# Designing a minibinder against a GrpB family protein

The target is a GrpB family protein.

Target sequence: MPEFRPSDEGLDRAREILERERRRLAGVVDGELALTGASSLPGALTGGDVDLHLRVDASAYETTVSALRTLYDVVRPEIWTTTLATFGVEGEDVGIAVTPIGSEHERRFTGAWRRLASKPDLLEQYNHMKRMHQGGDEASSLAAKRSFFDRLYQR

Starting binder: MSSSSSEIRRRARLANVLGFGLAAFYEDELERAIREHGPDSPEAKRAKEKLERYEEAFRRLMEELR

In silico complex, binder last:
Amino acid sequence: MPEFRPSDEGLDRAREILERERRRLAGVVDGELALTGASSLPGALTGGDVDLHLRVDASAYETTVSALRTLYDVVRPEIWTTTLATFGVEGEDVGIAVTPIGSEHERRFTGAWRRLASKPDLLEQYNHMKRMHQGGDEASSLAAKRSFFDRLYQR
Amino acid sequence: MSSSSSEIRRRARLANVLGFGLAAFYEDELERAIREHGPDSPEAKRAKEKLERYEEAFRRLMEELR
């Protein structure tokens, strides 16, 4: 059963993972790799998985995706687009999403977490949603997370 | 080496981007395609197909997690 804890408790490990993957990608791709998701936001509840976001020039996107296929597991290729690819580190709860800089996907992906970082009431709503699904099934938790972010993007 | 079901669940959590604004993204892309090219355009049809693929992927992930 998932146990959610403040991201602050896992920050050292998340940063170590980020630096490890930065080193792995050095000389292979030219891009910006950063923490994203709950592990990137102090005070956000997380289940301990680490989410990484790789931002690359649009001209390098296809080459980058091809390179990452040789380094990482392909994750959910049925949802990929010309501006989104997703990967996982074998044997670990570490994910990598790849987007071209300037794409709408890149802006939404980074913007959602920046918005949560700047609005404490919104972060508390996110944490409340996580607490309401503590110990529940993973499907219900995922559905609630989708609803939260879908509403965040409503005008 | 646990069961493949345990590994599938681990991979499903790594793909949690499915729960992170993608429905809204595909809906906005469809609206834009309709506005710029018309509702019967190839662009609008392709955008609708992408949204439908996302919804099916999400439904299957929900089933896998139960």

Every structure described here, and every gain, loss or lack of effect, is computed rather than measured.

1. Problem: Binder residue Y54, in helix 4, rests against the target's I79 and R146. What does Y54->M do? Solution: Predicted affinity decreases sharply, and the starting design remains the parent, the design that new swaps are made on. No reliable binding mode emerges. The broad aromatic ring may give support that a slender methionine cannot.

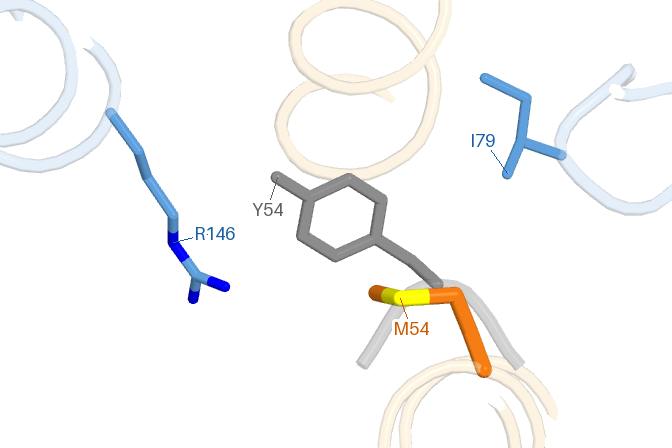
Y54->M is laid onto the parent's pose near target I79 and R146, with the old side chain gray, the new one orange and target residues blue. Each close-up shows one of several predicted models, with close polar atoms joined by dashes; the text goes by what most predictions agree on, which may be fewer bonds.

2. Problem: In binder helix 3, Y26 hydrogen-bonds to the backbone of target I79 and touches T81. How does Y26->R fare? Solution: It is strongly disfavored by the calculation and is dropped. The binder's placement becomes uncertain. Arginine can donate hydrogen bonds, but probably cannot mimic a hydroxyl held on a rigid ring.

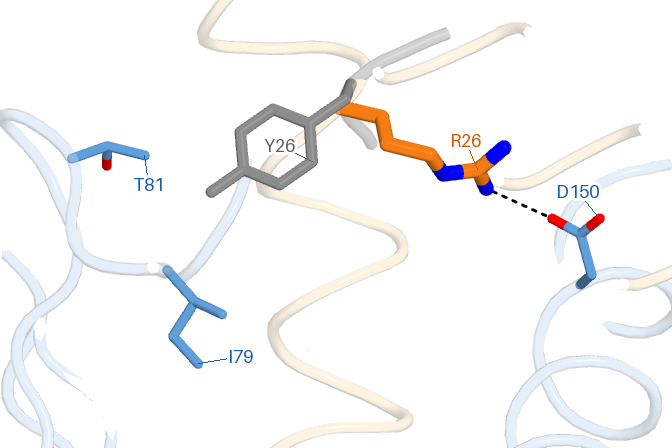
Y26->R is shown with target I79, T81 and D150.

3. Problem: The binder's neighboring F25 lies against target E104, H105 and R108. Does adding a hydroxyl through F25->Y matter? Solution: Predicted affinity is essentially unchanged, so the parent stays. Tyrosine keeps the contacts with E104 and H105 but loses R108, suggesting that this position has some latitude.

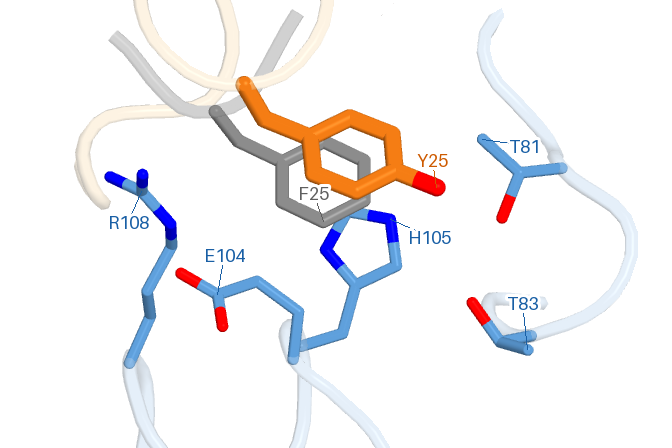
F25->Y is shown with target E104, H105 and R108.

4. Problem: Binder F58, in helix 4, meets target L142 and R146, while the binder's terminal R66 grazes target D137, A139 and S140. What follows from F58->Y with R66->I? Solution: The candidate underperforms badly in silico and is discarded. It has no dependable bound structure. Burying a hydroxyl or removing the terminal side chain's charge could be costly, but this pair cannot separate the two.

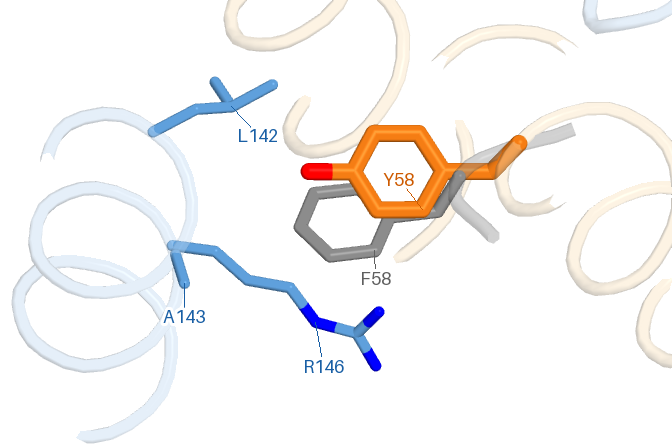
F58->Y is overlaid on the parent's pose beside target L142, A143 and R146.

5. Problem: E64, in binder helix 4, only brushes target R76. What happens when E64->R reverses its charge? Solution: The swap is predicted to impair binding severely, and E64 stays. The complex cannot be modelled with confidence. Repulsion between the two arginines is a plausible cause, since charges interact even without close contact.

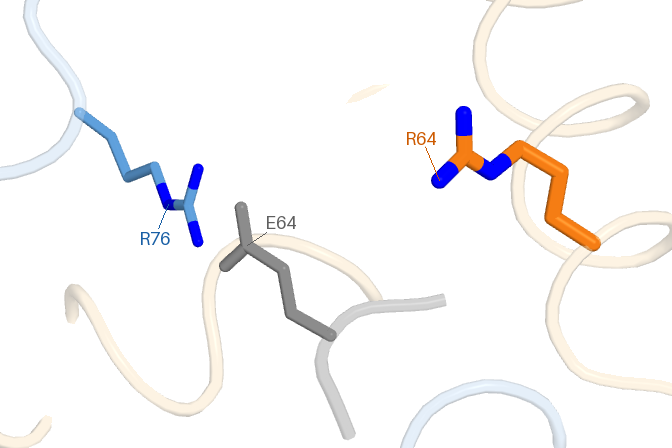
E64->R is overlaid on the parent's pose beside target R76.

6. Problem: Binder E29, in helix 3, has no lasting target contact, while L65, in helix 4, sits against target E138 and A139. What do E29->Y and L65->F do together? Solution: They are expected to hurt greatly, and neither is kept. The binder finds no clear placement. Phenylalanine may be too bulky at position 65, though the loss of glutamate could also contribute.

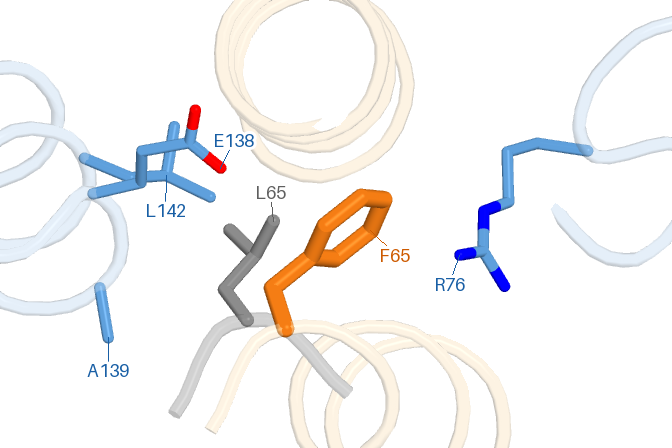
L65->F is laid onto the parent's pose among target R76, E138, A139 and L142.

7. Problem: The small A24 of binder helix 3 touches target Y153. How does A24->I compare? Solution: The calculation heavily disfavors it, leaving the parent in place. No trustworthy arrangement of the chains results. Isoleucine branches close to the backbone and projects farther than alanine, so its shape may fit poorly here.

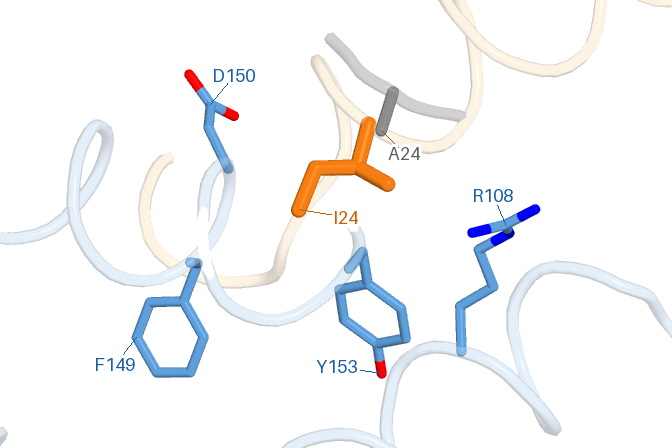
A24->I is shown with target R108, F149, D150 and Y153.

8. Problem: Binder R66 makes only glancing contact with target D137, A139 and S140. What does R66->L do alone? Solution: Predicted affinity decreases steeply, so arginine stays. The bound structure is unresolved, and the faint original contacts hardly explain so large an effect, although attraction to target D137 may matter. The result suggests that F58->Y need not be the cause in candidate 4, which also loses R66.

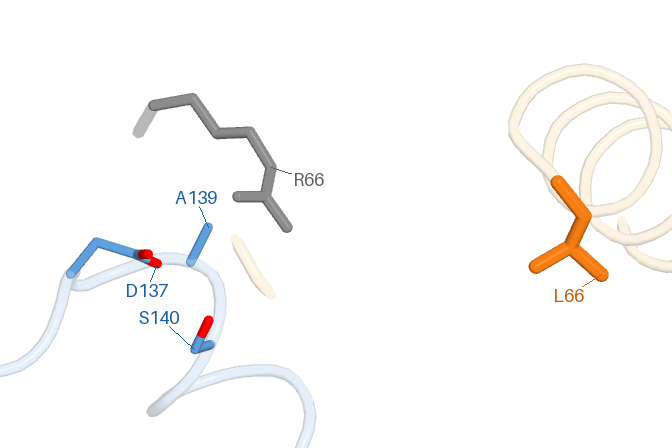
R66->L is overlaid on the parent's pose near target D137, A139 and S140.

9. Problem: In binder helix 1, R10 skims target D93 and R11 skims target V75. What comes of R10->W with R11->K? Solution: The candidate roughly matches the parent in silico and is not adopted. Tryptophan settles against target V75, G88 and D93, lysine makes no persistent contact, and binder Y54 loses touch with target R146. The gains and losses may cancel.

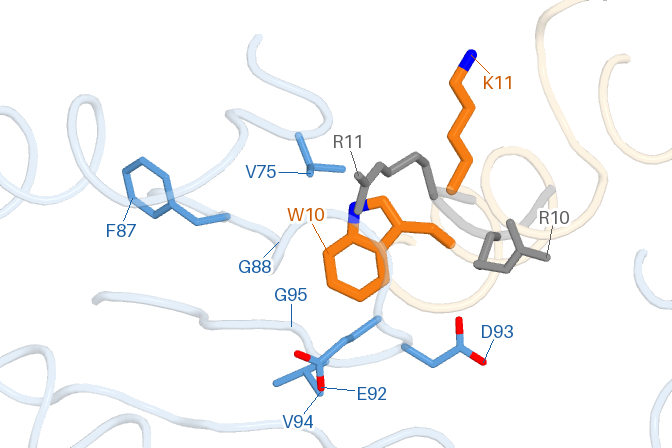
R10->W and R11->K are shown with target residues including V75, G88 and D93.

10. Problem: Binder L22, in helix 3, leans on target L84 and H105, and binder E64 lies just within reach of target R76. How do L22->M and E64->K fare? Solution: The pair is predicted to impair binding greatly and is set aside. No credible complex emerges. A positive charge at position 64 is the natural suspect, given candidate 5, but methionine's share is unknown.

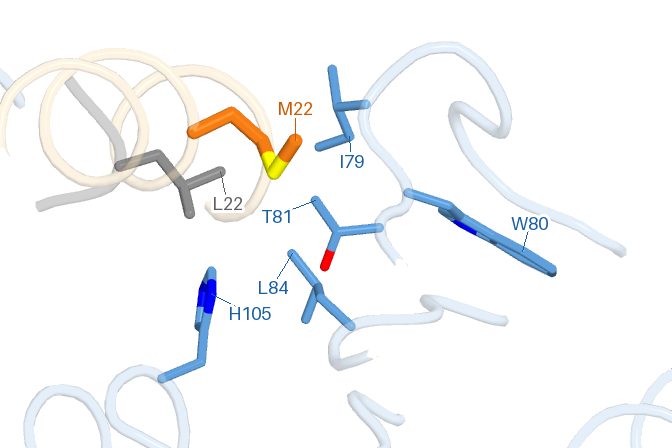
L22->M is laid onto the parent's pose near target I79, W80, T81, L84 and H105.

11. Problem: What if L22->V shortens the same binder leucine, where it meets target L84 and H105? Solution: The calculation is about neutral, and the parent is retained. Valine only grazes target I79, T81, L84 and H105, and binder Y54 loses its contact with target R146. Leucine's closer fit apparently contributes little.

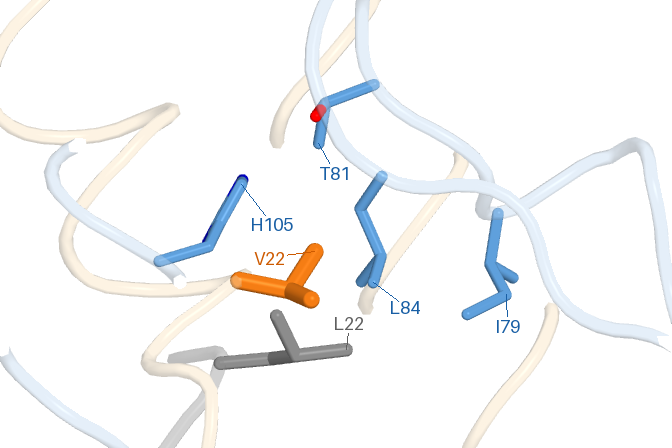
L22->V is shown with target I79, T81, L84 and H105.

12. Problem: M62, in binder helix 4, covers target A139 and A143. What is the effect of M62->L? Solution: The candidate outperforms the parent in silico and takes its place. Leucine keeps both alanine contacts and adds target L142. Elsewhere, binder F58 reaches target A143, and binder R10 hydrogen-bonds to the backbone of target V89 and E92. A branched, less flexible side chain probably sits more snugly on this nonpolar patch.

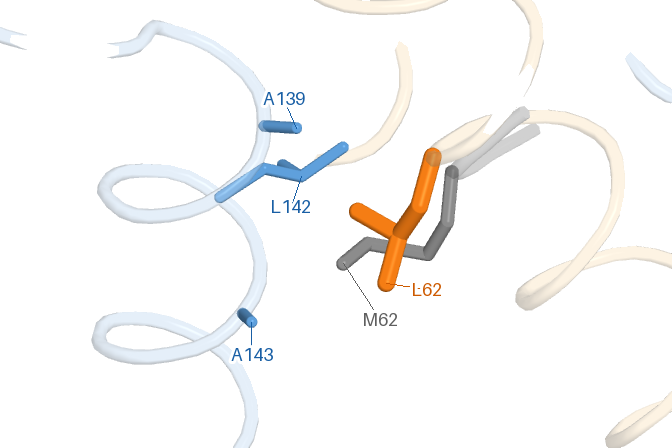
M62->L is shown with target A139, L142 and A143.

13. Problem: In this parent, the binder's loop residue F20 touches target L142, K145, R146 and F149, and binder L62 covers target A139, L142 and A143. What do F20->P and L62->M do? Solution: They are expected to hurt, so the parent keeps F20 and L62. Proline contacts target A112, W113 and F149, methionine misses target A143, and binder L18 loses target A97. Undoing the previous swap could account for the decline, leaving proline's own effect unclear.

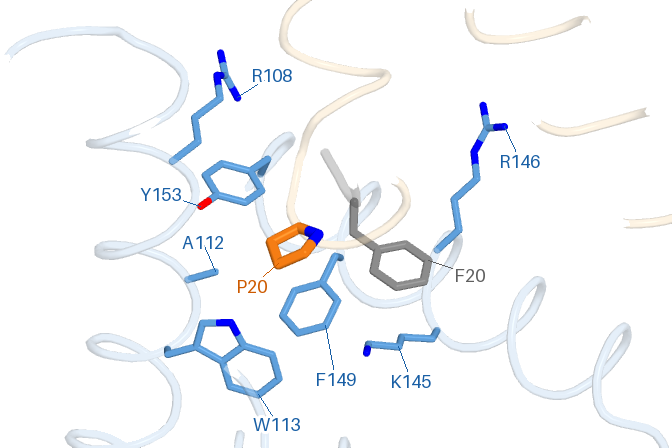
F20->P is shown with target residues including A112, W113, K145, R146 and F149.

14. Problem: The binder's loop residue R13 forms a salt bridge with target D93. Its A23, in helix 3, brushes target R146 and D150, and its L61, in helix 4, rests on target L142. How do R13->K, A23->E and L61->R fare together? Solution: Predicted affinity decreases drastically, and all three are dropped. The binding geometry is uncertain. A shorter reach toward D93, an acid near D150 or a charge against L142 could each be responsible.

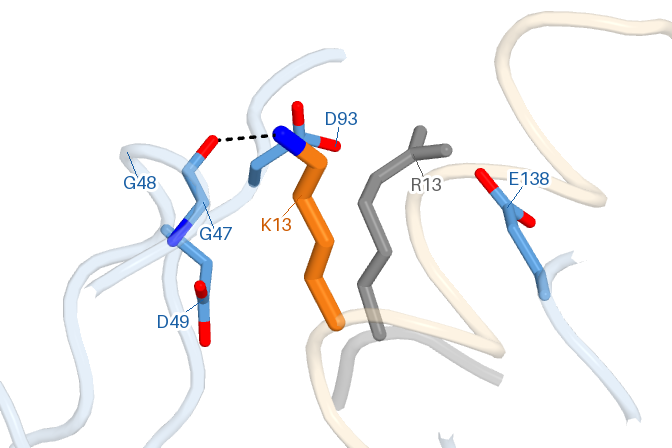
R13->K is shown with target residues including D49, D93 and E138.

15. Problem: G19, in binder helix 2, scarcely meets target I79, while binder F25 lies against target E104, H105 and R108. What follows from G19->A with F25->L? Solution: The pair is predicted to improve binding, and this candidate becomes the parent. Alanine contacts target K145 and R146, and leucine keeps the ring's partners. Binder L18 moves from target A97 to I79, while binder F20 trades target L142 and R146 for F109 and W113. The added methyl group may steady helix 2 and reposition the adjoining loop, but neither swap is tested alone.

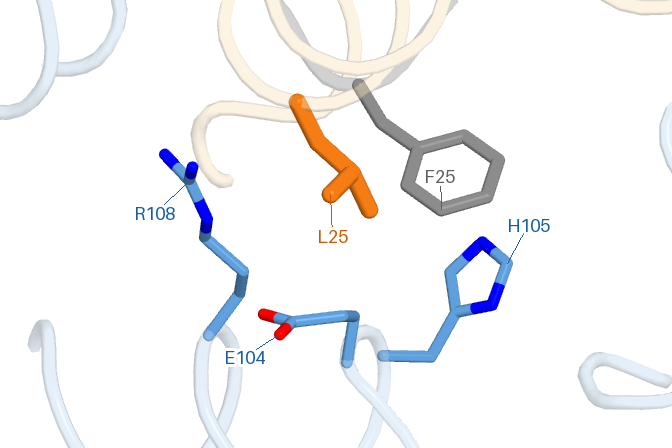
F25->L is shown with target E104, H105 and R108.

16. Problem: Binder F20 now contacts target F109, W113 and F149. Binder L22 lightly touches target L84, H105 and F109, and binder A24 meets target Y153. What do F20->M, L22->F and A24->P do? Solution: The candidate is strongly favored by the calculation, and all three swaps are kept. Methionine retains W113 and F149, phenylalanine presses against target L84, H105, R108 and F109, and proline meets target D150, Y153 and Q154. The backbone of binder G21 gains a hydrogen bond to target R108, which loses its salt bridge with binder D28, and binder L62 picks up target A143 again. The ring may fill space that leucine leaves open, while compact proline may suit the start of helix 3 as isoleucine does not. No single swap can be given the credit.

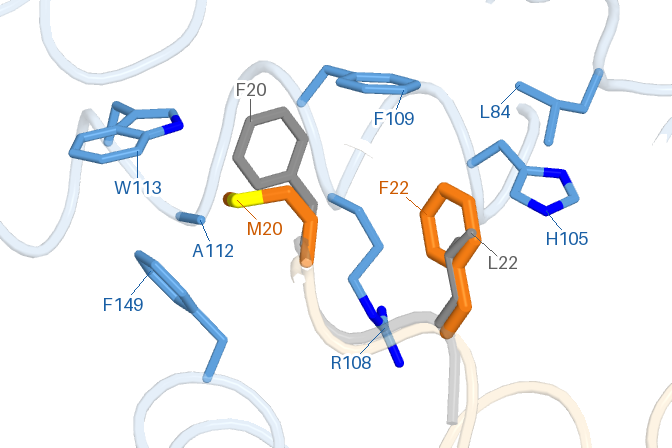
F20->M and L22->F are shown with target L84, H105, R108, F109, W113 and F149.

Candidate 16 is the best design overall. It carries G19->A, F20->M, L22->F, A24->P, F25->L and M62->L, far outperforms the start in silico, and has a confidently modelled interface.

Final binder: MSSSSSEIRRRARLANVLAMGFAPLYEDELERAIREHGPDSPEAKRAKEKLERYEEAFRRLLEELR

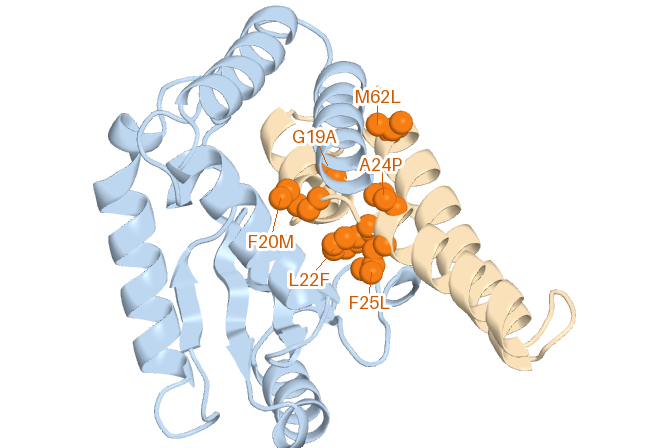
The whole final complex is shown with the target pale blue, the binder pale orange and the side chains that differ from the start as orange spheres.

The predictions favor a binder that covers two areas of the target with well-fitted nonpolar side chains. In the first, binder M20 meets target W113 and F149, an aromatic F22 lies among target L84, H105, R108 and F109, and a compact P24 meets target Y153. A small A19 and a nonpolar L25 flank them on the binder. These five choices are supported only in combination. In the second, binder F58, L61, L62 and L65 gather around target L142, with leucine preferred to methionine at position 62.

Around these patches, the predictions favor keeping the binder's tyrosines, Y26 and Y54, which end up against target H105 and R146 respectively. The final model also pairs opposite charges: binder R13 with target D73, binder E55 with target R146, and binder E64 with target R76. The swaps to avoid, each disfavored alone, are methionine at binder position 54, arginine at 26 or 64, isoleucine at 24 and leucine at 66. As positions 64 and 66 show, a faint contact does not make a residue safe to replace.